# Editing a nanobody against Sm protein F

The target is eukaryotic Sm protein F: MSIPVNPKPFLNNLTGKTVVVKLKWGMEYKGFLVSVDSYMNLQLANTEEYIDGQFTGSLGEILIRCNNVLYLRGVPEDEEIEDAERD

The starting nanobody, numbered sequentially like the target: EVQLVESGGRLVRTGGSLRLSCAASGFTSSIKVMGWFRQAPGKEREVVAAIITSSGNAWHADFVKGRFTISRDNAKNTVYLQMNSLKPEDTAVYYCAAAVRHTGFDEEDFDYWGQGTQVTVSS

Every structure and binding effect described here is computed, and none has been measured.

## 1. What does I52R + N57R do?

In the binder's CDR2 loop, I52 only grazes target Y29, E49 and L59. N57 rests against target I51 and hydrogen-bonds to the backbone of T56.

Result: The modelled interaction gets stronger, and this mutant becomes the baseline. R52 forms a salt bridge with target E49, hydrogen-bonds to Y29 and meets L59, while R57 lies along I51 and T56. Arginine's reach and charge probably suit E49, though neither edit is tested alone.

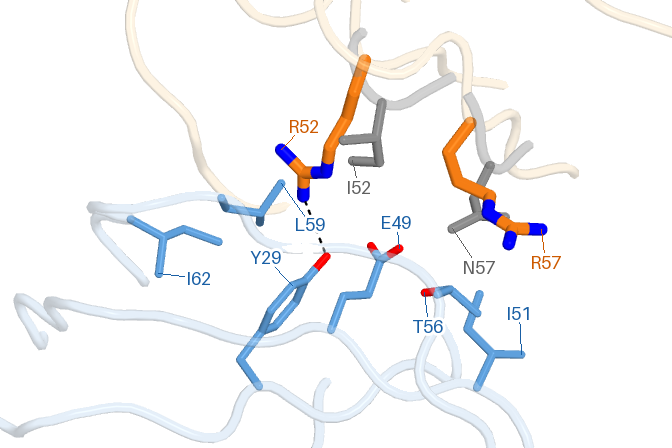
I52R + N57R near target Y29, E49 and I51, with old side chains gray, new ones orange and target residues blue. Only one of the repeated predictions is pictured each time, with dashes for its possible hydrogen bonds; a bond that most other predictions lack is treated as absent in the text.

## 2. How does G104Q + F105Y fare?

In CDR3, G104 sits lightly by target L23, W25, L63 and N68. F105 leans on target W25 and M27, and its backbone hydrogen-bonds to N68.

Result: The pair is predicted to weaken binding. Q104 adds contacts, including target Y29 and I64, but binder H102 and T103 lose their hydrogen bonds to the L63 backbone. Giving glycine a side chain may displace its neighbours.

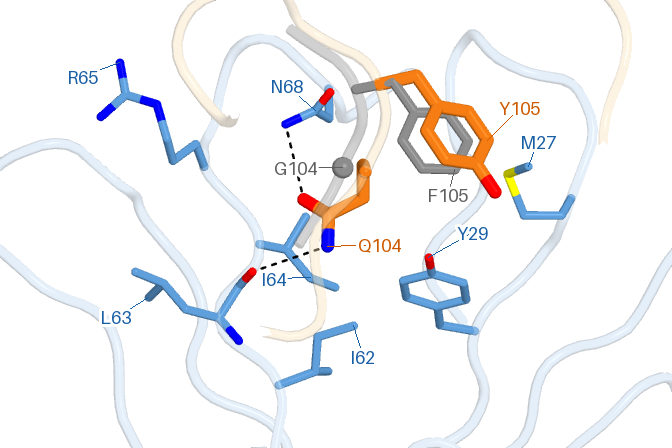
G104Q + F105Y beside target M27, Y29, L63 and N68.

## 3. What happens with F105R + D106E?

Binder F105 covers target W25 and M27. Next to it, D106 forms a salt bridge with target K24 and touches W25 and N67.

Result: The modelled interaction gets much weaker. The nanobody cannot be placed reliably, so contacts offer no explanation.

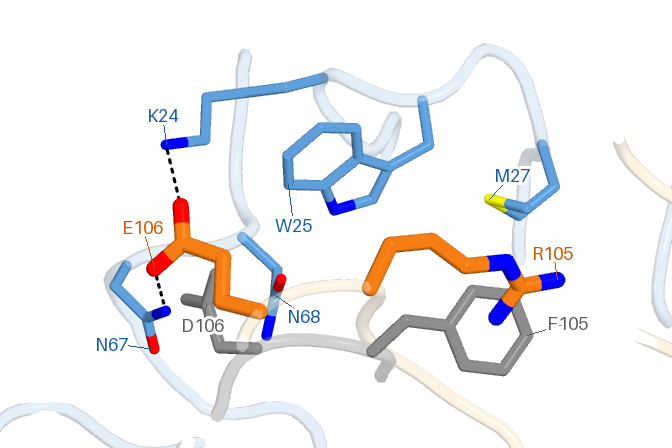
F105R + D106E with target K24, W25 and M27.

## 4. What does W59I + F105H change?

W59 in CDR2 and F105 in CDR3 both contact target W25, and W59 also hydrogen-bonds to its backbone.

Result: Predicted binding weakens sharply. H105 still reaches target W25 and M27, but I59 finds no lasting contact, the pose shifts, and framework V47 leaves W25. Losing the large ring at 59 is a plausible cause.

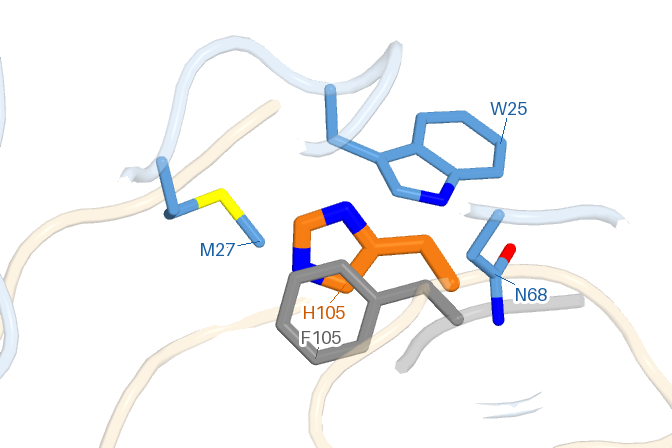
F105H alongside target W25, M27 and N68.

## 5. How does R57S + R101T compare?

Binder R57 lies against target I51 and T56. R101, in CDR3, touches target L63 near the similarly charged R65.

Result: The modelled interaction is about the same, so the baseline stays. S57 hydrogen-bonds to target E49, while T101 has no stable partner. The new bond and reduced repulsion may offset the lost packing.

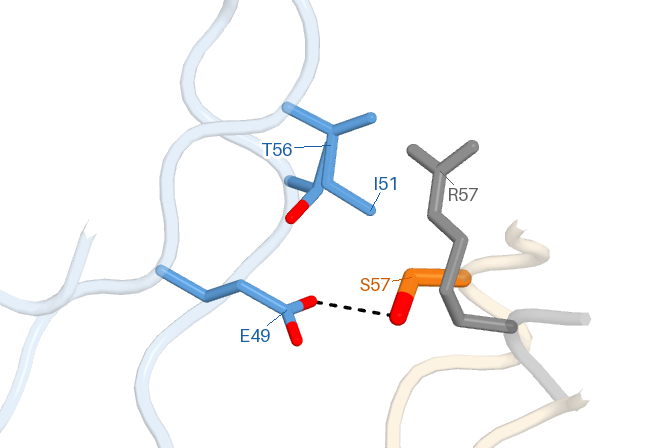
R57S near target E49, I51 and T56.

## 6. What follows from G104Y + E108M?

Both CDR3 residues make only faint contact: G104 with target L23, W25, L63 and N68, and E108 with R65 and N67.

Result: These edits are predicted to weaken binding greatly. No trustworthy pose emerges, so crowding by tyrosine at 104 is only a guess.

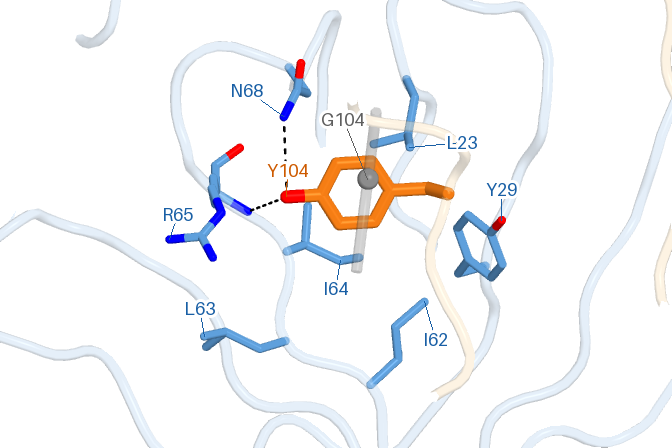
G104Y among target L23, Y29, I64 and N68.

## 7. What does F105Y do alone?

This edit adds a hydroxyl to the binder ring that rests on target W25 and M27.

Result: Predicted binding hardly changes, and the edit is not kept. Y105 retains both packing partners, which points to G104Q as the likely liability in mutant 2.

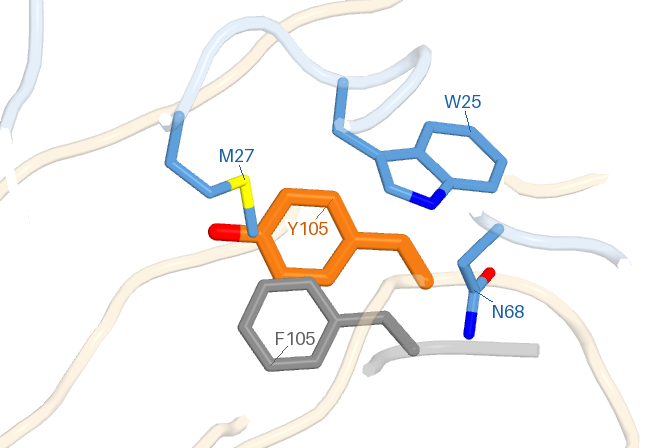
F105Y next to target W25, M27 and N68.

## 8. How does W59L + G104T turn out?

Binder W59 holds target W25 through packing and a hydrogen bond, while G104 only brushes it.

Result: The modelled interaction gets weaker. T104 meets target W25, but the new leucine makes no steady contact. The pose shifts and binder V47 leaves W25, as in mutant 4, suggesting that aliphatic side chains replace the ring at 59 poorly.

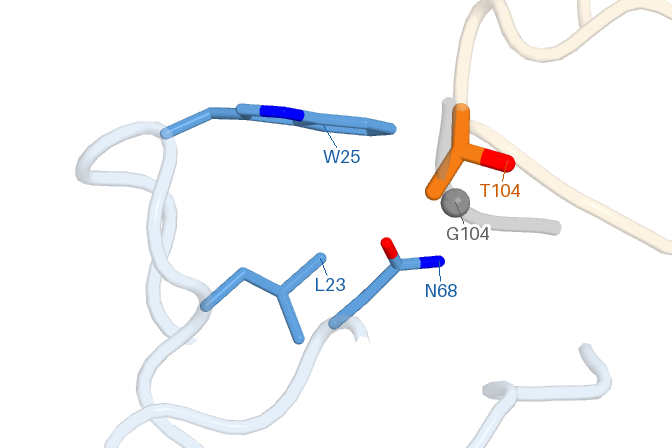
G104T with target L23, W25 and N68.

## 9. What is the effect of G104H + F105V?

Binder G104 skims target L23 and L63, and F105 spans W25 and M27.

Result: Binding is predicted to be much weaker. H104 reaches target L23, M27, Y29 and I62, while V105 keeps only W25. As in mutant 2, binder H102 and T103 lose their bonds to the L63 backbone, so bulk at 104 seems to cost more than it gains.

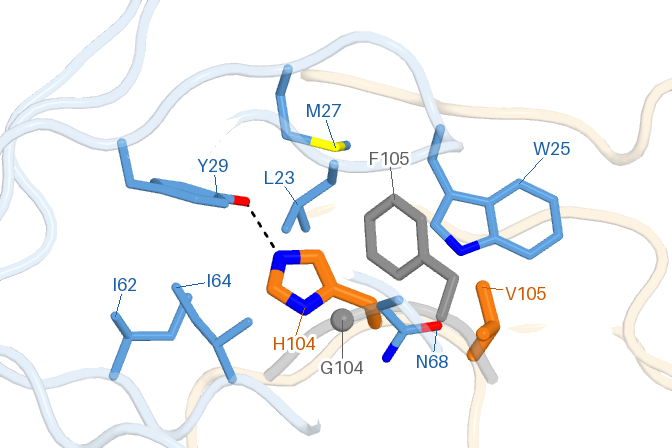
G104H + F105V amid target L23, W25, M27 and Y29.

## 10. What does T103V do?

T103, in CDR3, hydrogen-bonds to the backbone of L63 in a target strand. Valine has a similar shape, with a methyl replacing the hydroxyl.

Result: The edit is predicted to strengthen binding and joins the baseline. V103 nestles against target Y29 and I62, and the backbones of binder R101 and V103 now pair with L63 in place of H102. A nonpolar side chain probably suits this hydrophobic patch better.

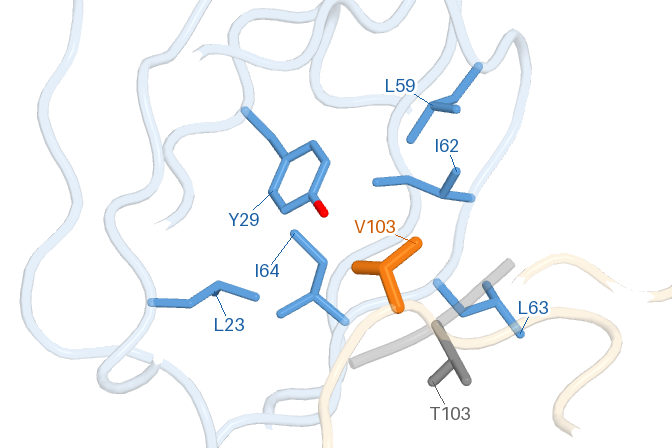
T103V beside target Y29, I62, L63 and I64.

## 11. How does W59F compare?

Binder W59 offers target W25 both an aromatic surface and a hydrogen bond.

Result: The modelled interaction holds level, and W59 stays. F59 contacts target W25 without the hydrogen bond, suggesting that ring packing matters more.

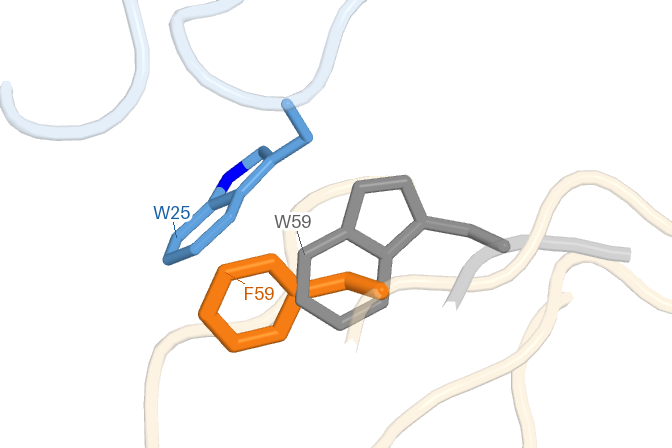
W59F with target W25.

## 12. What happens with H102F + D106S?

In CDR3, H102 now rests on target L63 and R65. D106 pairs with target K24 and touches W25.

Result: Predicted binding is essentially unchanged, and neither edit is kept. F102 extends to target N41 and I64, and S106 hydrogen-bonds to N68. These gains may balance the loss of the K24 salt bridge and of binder R101's hold on L63.

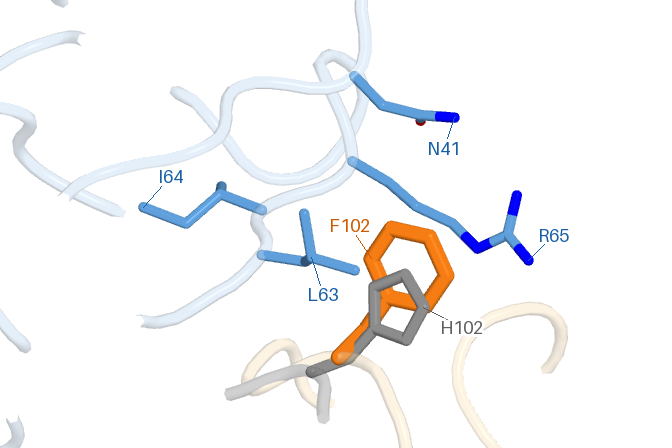
H102F near target N41, L63, I64 and R65.

## 13. What happens with H102K + D106A?

The same binder residues change: H102, against target L63 and R65, and D106, against K24 and W25.

Result: The modelled interaction gets far weaker. K102 puts a positive charge beside target R65, A106 makes little contact, and binder V103 loses its backbone bond to L63. Repulsion and lost contacts may both contribute.

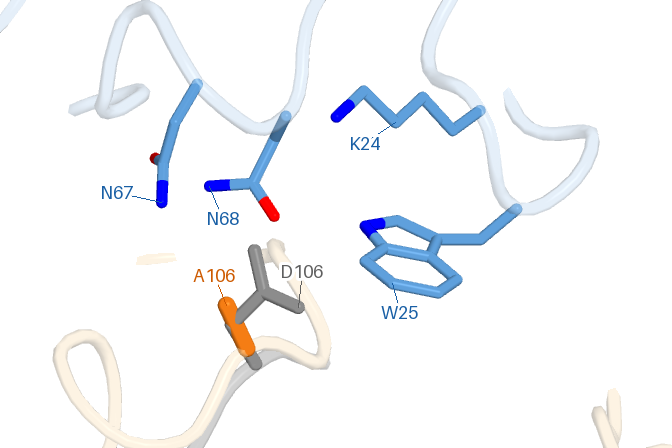
D106A near target K24, W25, N67 and N68.

## 14. What does R52H change?

In the baseline's CDR2, R52 lies against target E49 and forms a salt bridge with it.

Result: This edit is predicted to weaken binding. H52 touches target M27 and hydrogen-bonds to Y29 and E49, but the shorter, mostly neutral histidine apparently cannot replace arginine's reach or charge.

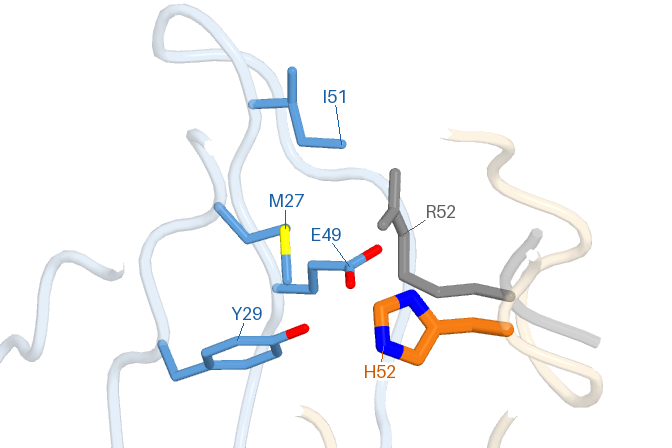
R52H alongside target M27, Y29 and E49.

## 15. How does R101T + V103T fare?

Binder R101 and V103 both make backbone hydrogen bonds with target L63, and V103 also presses on Y29 and I62.

Result: Predicted binding becomes much weaker. T101 disengages, T103 bonds to the L63 backbone without valine's packing, and binder H102 loses target L63 and R65. Since R101T is tolerated in mutant 5, undoing T103V is the likelier cause, although both may matter here.

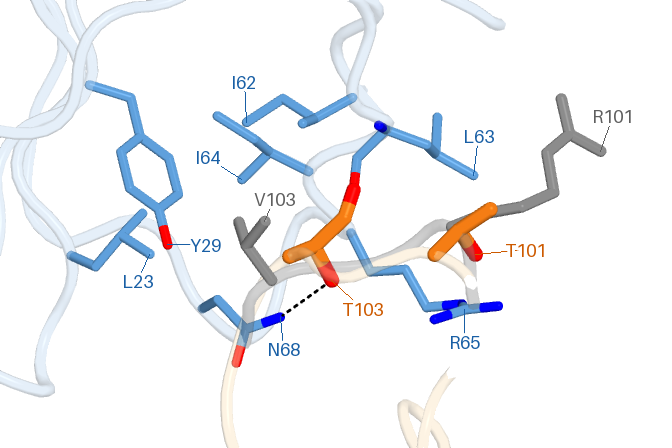
R101T + V103T with target Y29, I62, L63 and R65.

## 16. What follows from R101L + F105R?

Binder R101 packs against target L63 and pairs with its backbone, while F105 covers W25 and M27.

Result: There is little change in the modelled interaction, and the baseline stands. L101 keeps the backbone bond and adds target E61, and R105 still contacts W25 and M27. Position 105 evidently need not be aromatic, so F105R alone may not explain mutant 3.

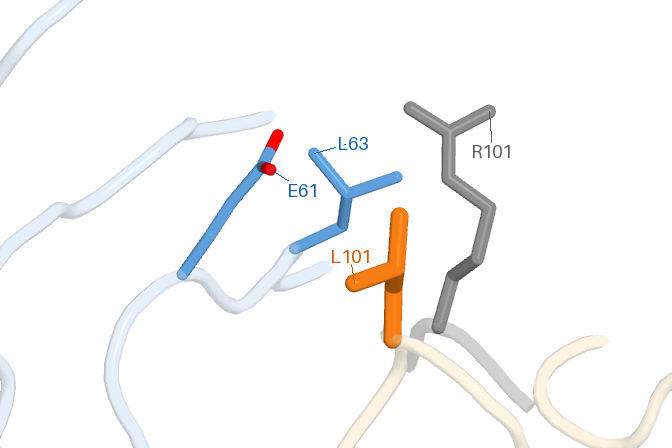
R101L beside target E61 and L63.

## 17. How does H102L + V103T turn out?

These CDR3 neighbours lie along the target strand, H102 on L63 and R65, and V103 on I62 and nearby Y29.

Result: The pair is predicted to weaken binding substantially. L102 moves to target L59, T103 scarcely reaches Y29 and L63, and binder R101 loses L63. Threonine at 103 again seems to loosen the strand pairing, though H102L may share the blame.

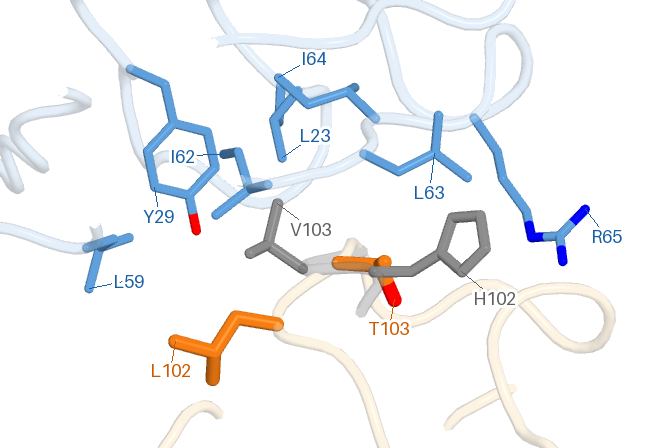
H102L + V103T among target Y29, L59, I62 and L63.

## 18. What is the effect of F105V + E108Y?

Binder F105 contacts target W25 and M27, and E108 rests against R65.

Result: The modelled interaction gets weaker. Y108 stays on target R65, but V105 loses M27, binder V47 leaves W25, and D106 loses its salt bridge to K24. Branched valine may fit poorly, or removing an acid near R65 may hurt.

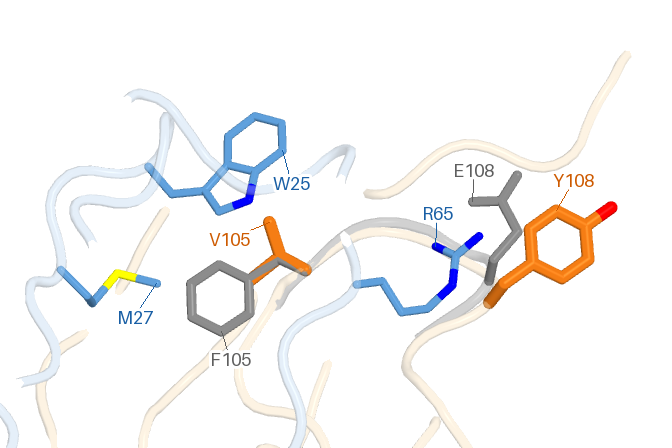
F105V + E108Y with target W25, M27 and R65.

## 19. What does F105N + D106K do?

Binder F105 and D106 both touch target W25, with F105 also on M27 and D106 paired with K24.

Result: The modelled interaction gets stronger, and both edits enter the baseline. N105 keeps target W25 and bonds to N68 through its backbone, while K106 lies along W25, N67 and N68. Elsewhere, binder R57 gains a salt bridge to target D52, and H102 a hydrogen bond to N41. These gains may outweigh placing K106 near the positive K24 and losing R52's salt bridge to E49, but the contacts give no clear explanation.

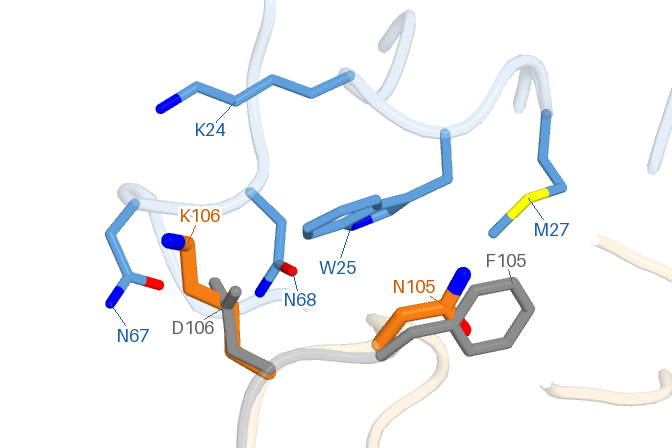
F105N + D106K near target K24, W25, N67 and N68.

## What does Sm protein F want from a binder?

The best design carries I52R + N57R + T103V + F105N + D106K. Its interface is modelled with confidence, and its predicted binding is far stronger than the starting nanobody's.

Its sequence: EVQLVESGGRLVRTGGSLRLSCAASGFTSSIKVMGWFRQAPGKEREVVAAIRTSSGRAWHADFVKGRFTISRDNAKNTVYLQMNSLKPEDTAVYYCAAAVRHVGNKEEDFDYWGQGTQVTVSS

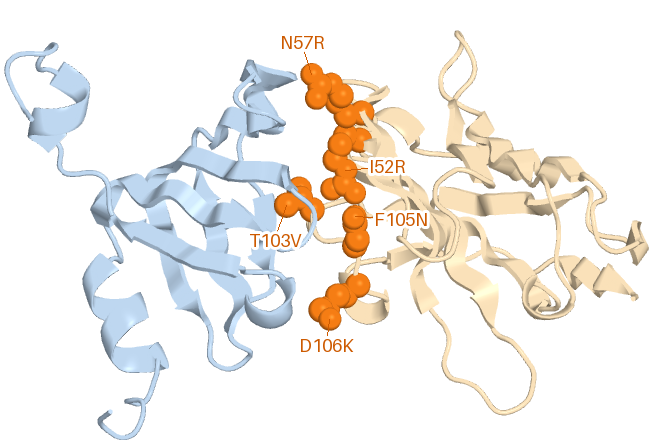
The whole final complex, with the target pale blue, the binder pale orange and side chains that differ from the start as orange spheres.

The predictions favor a CDR3 whose backbone pairs with target L63 at positions 101 and 103. Nonpolar valine at 103, against target Y29, I62 and I64, is the clearest single gain. A ring suits 102, and acidic residues at 108 and 109 complement target R65. Positions 105 and 106 accept varied chemistry depending on the combination, with asparagine and lysine doing best around target W25 and N68.

In CDR2, the models favor arginine at 52 beside target E49 and an aromatic ring at 59 against W25. Arginine at 57 reaches target D52, though that position seems more forgiving.

The predictions argue against histidine at 52 and threonine at 103. On the evidence of paired edits only, they also discourage replacing G104, putting aliphatic residues at 59 or valine at 105, and placing lysine at 102 beside target R65.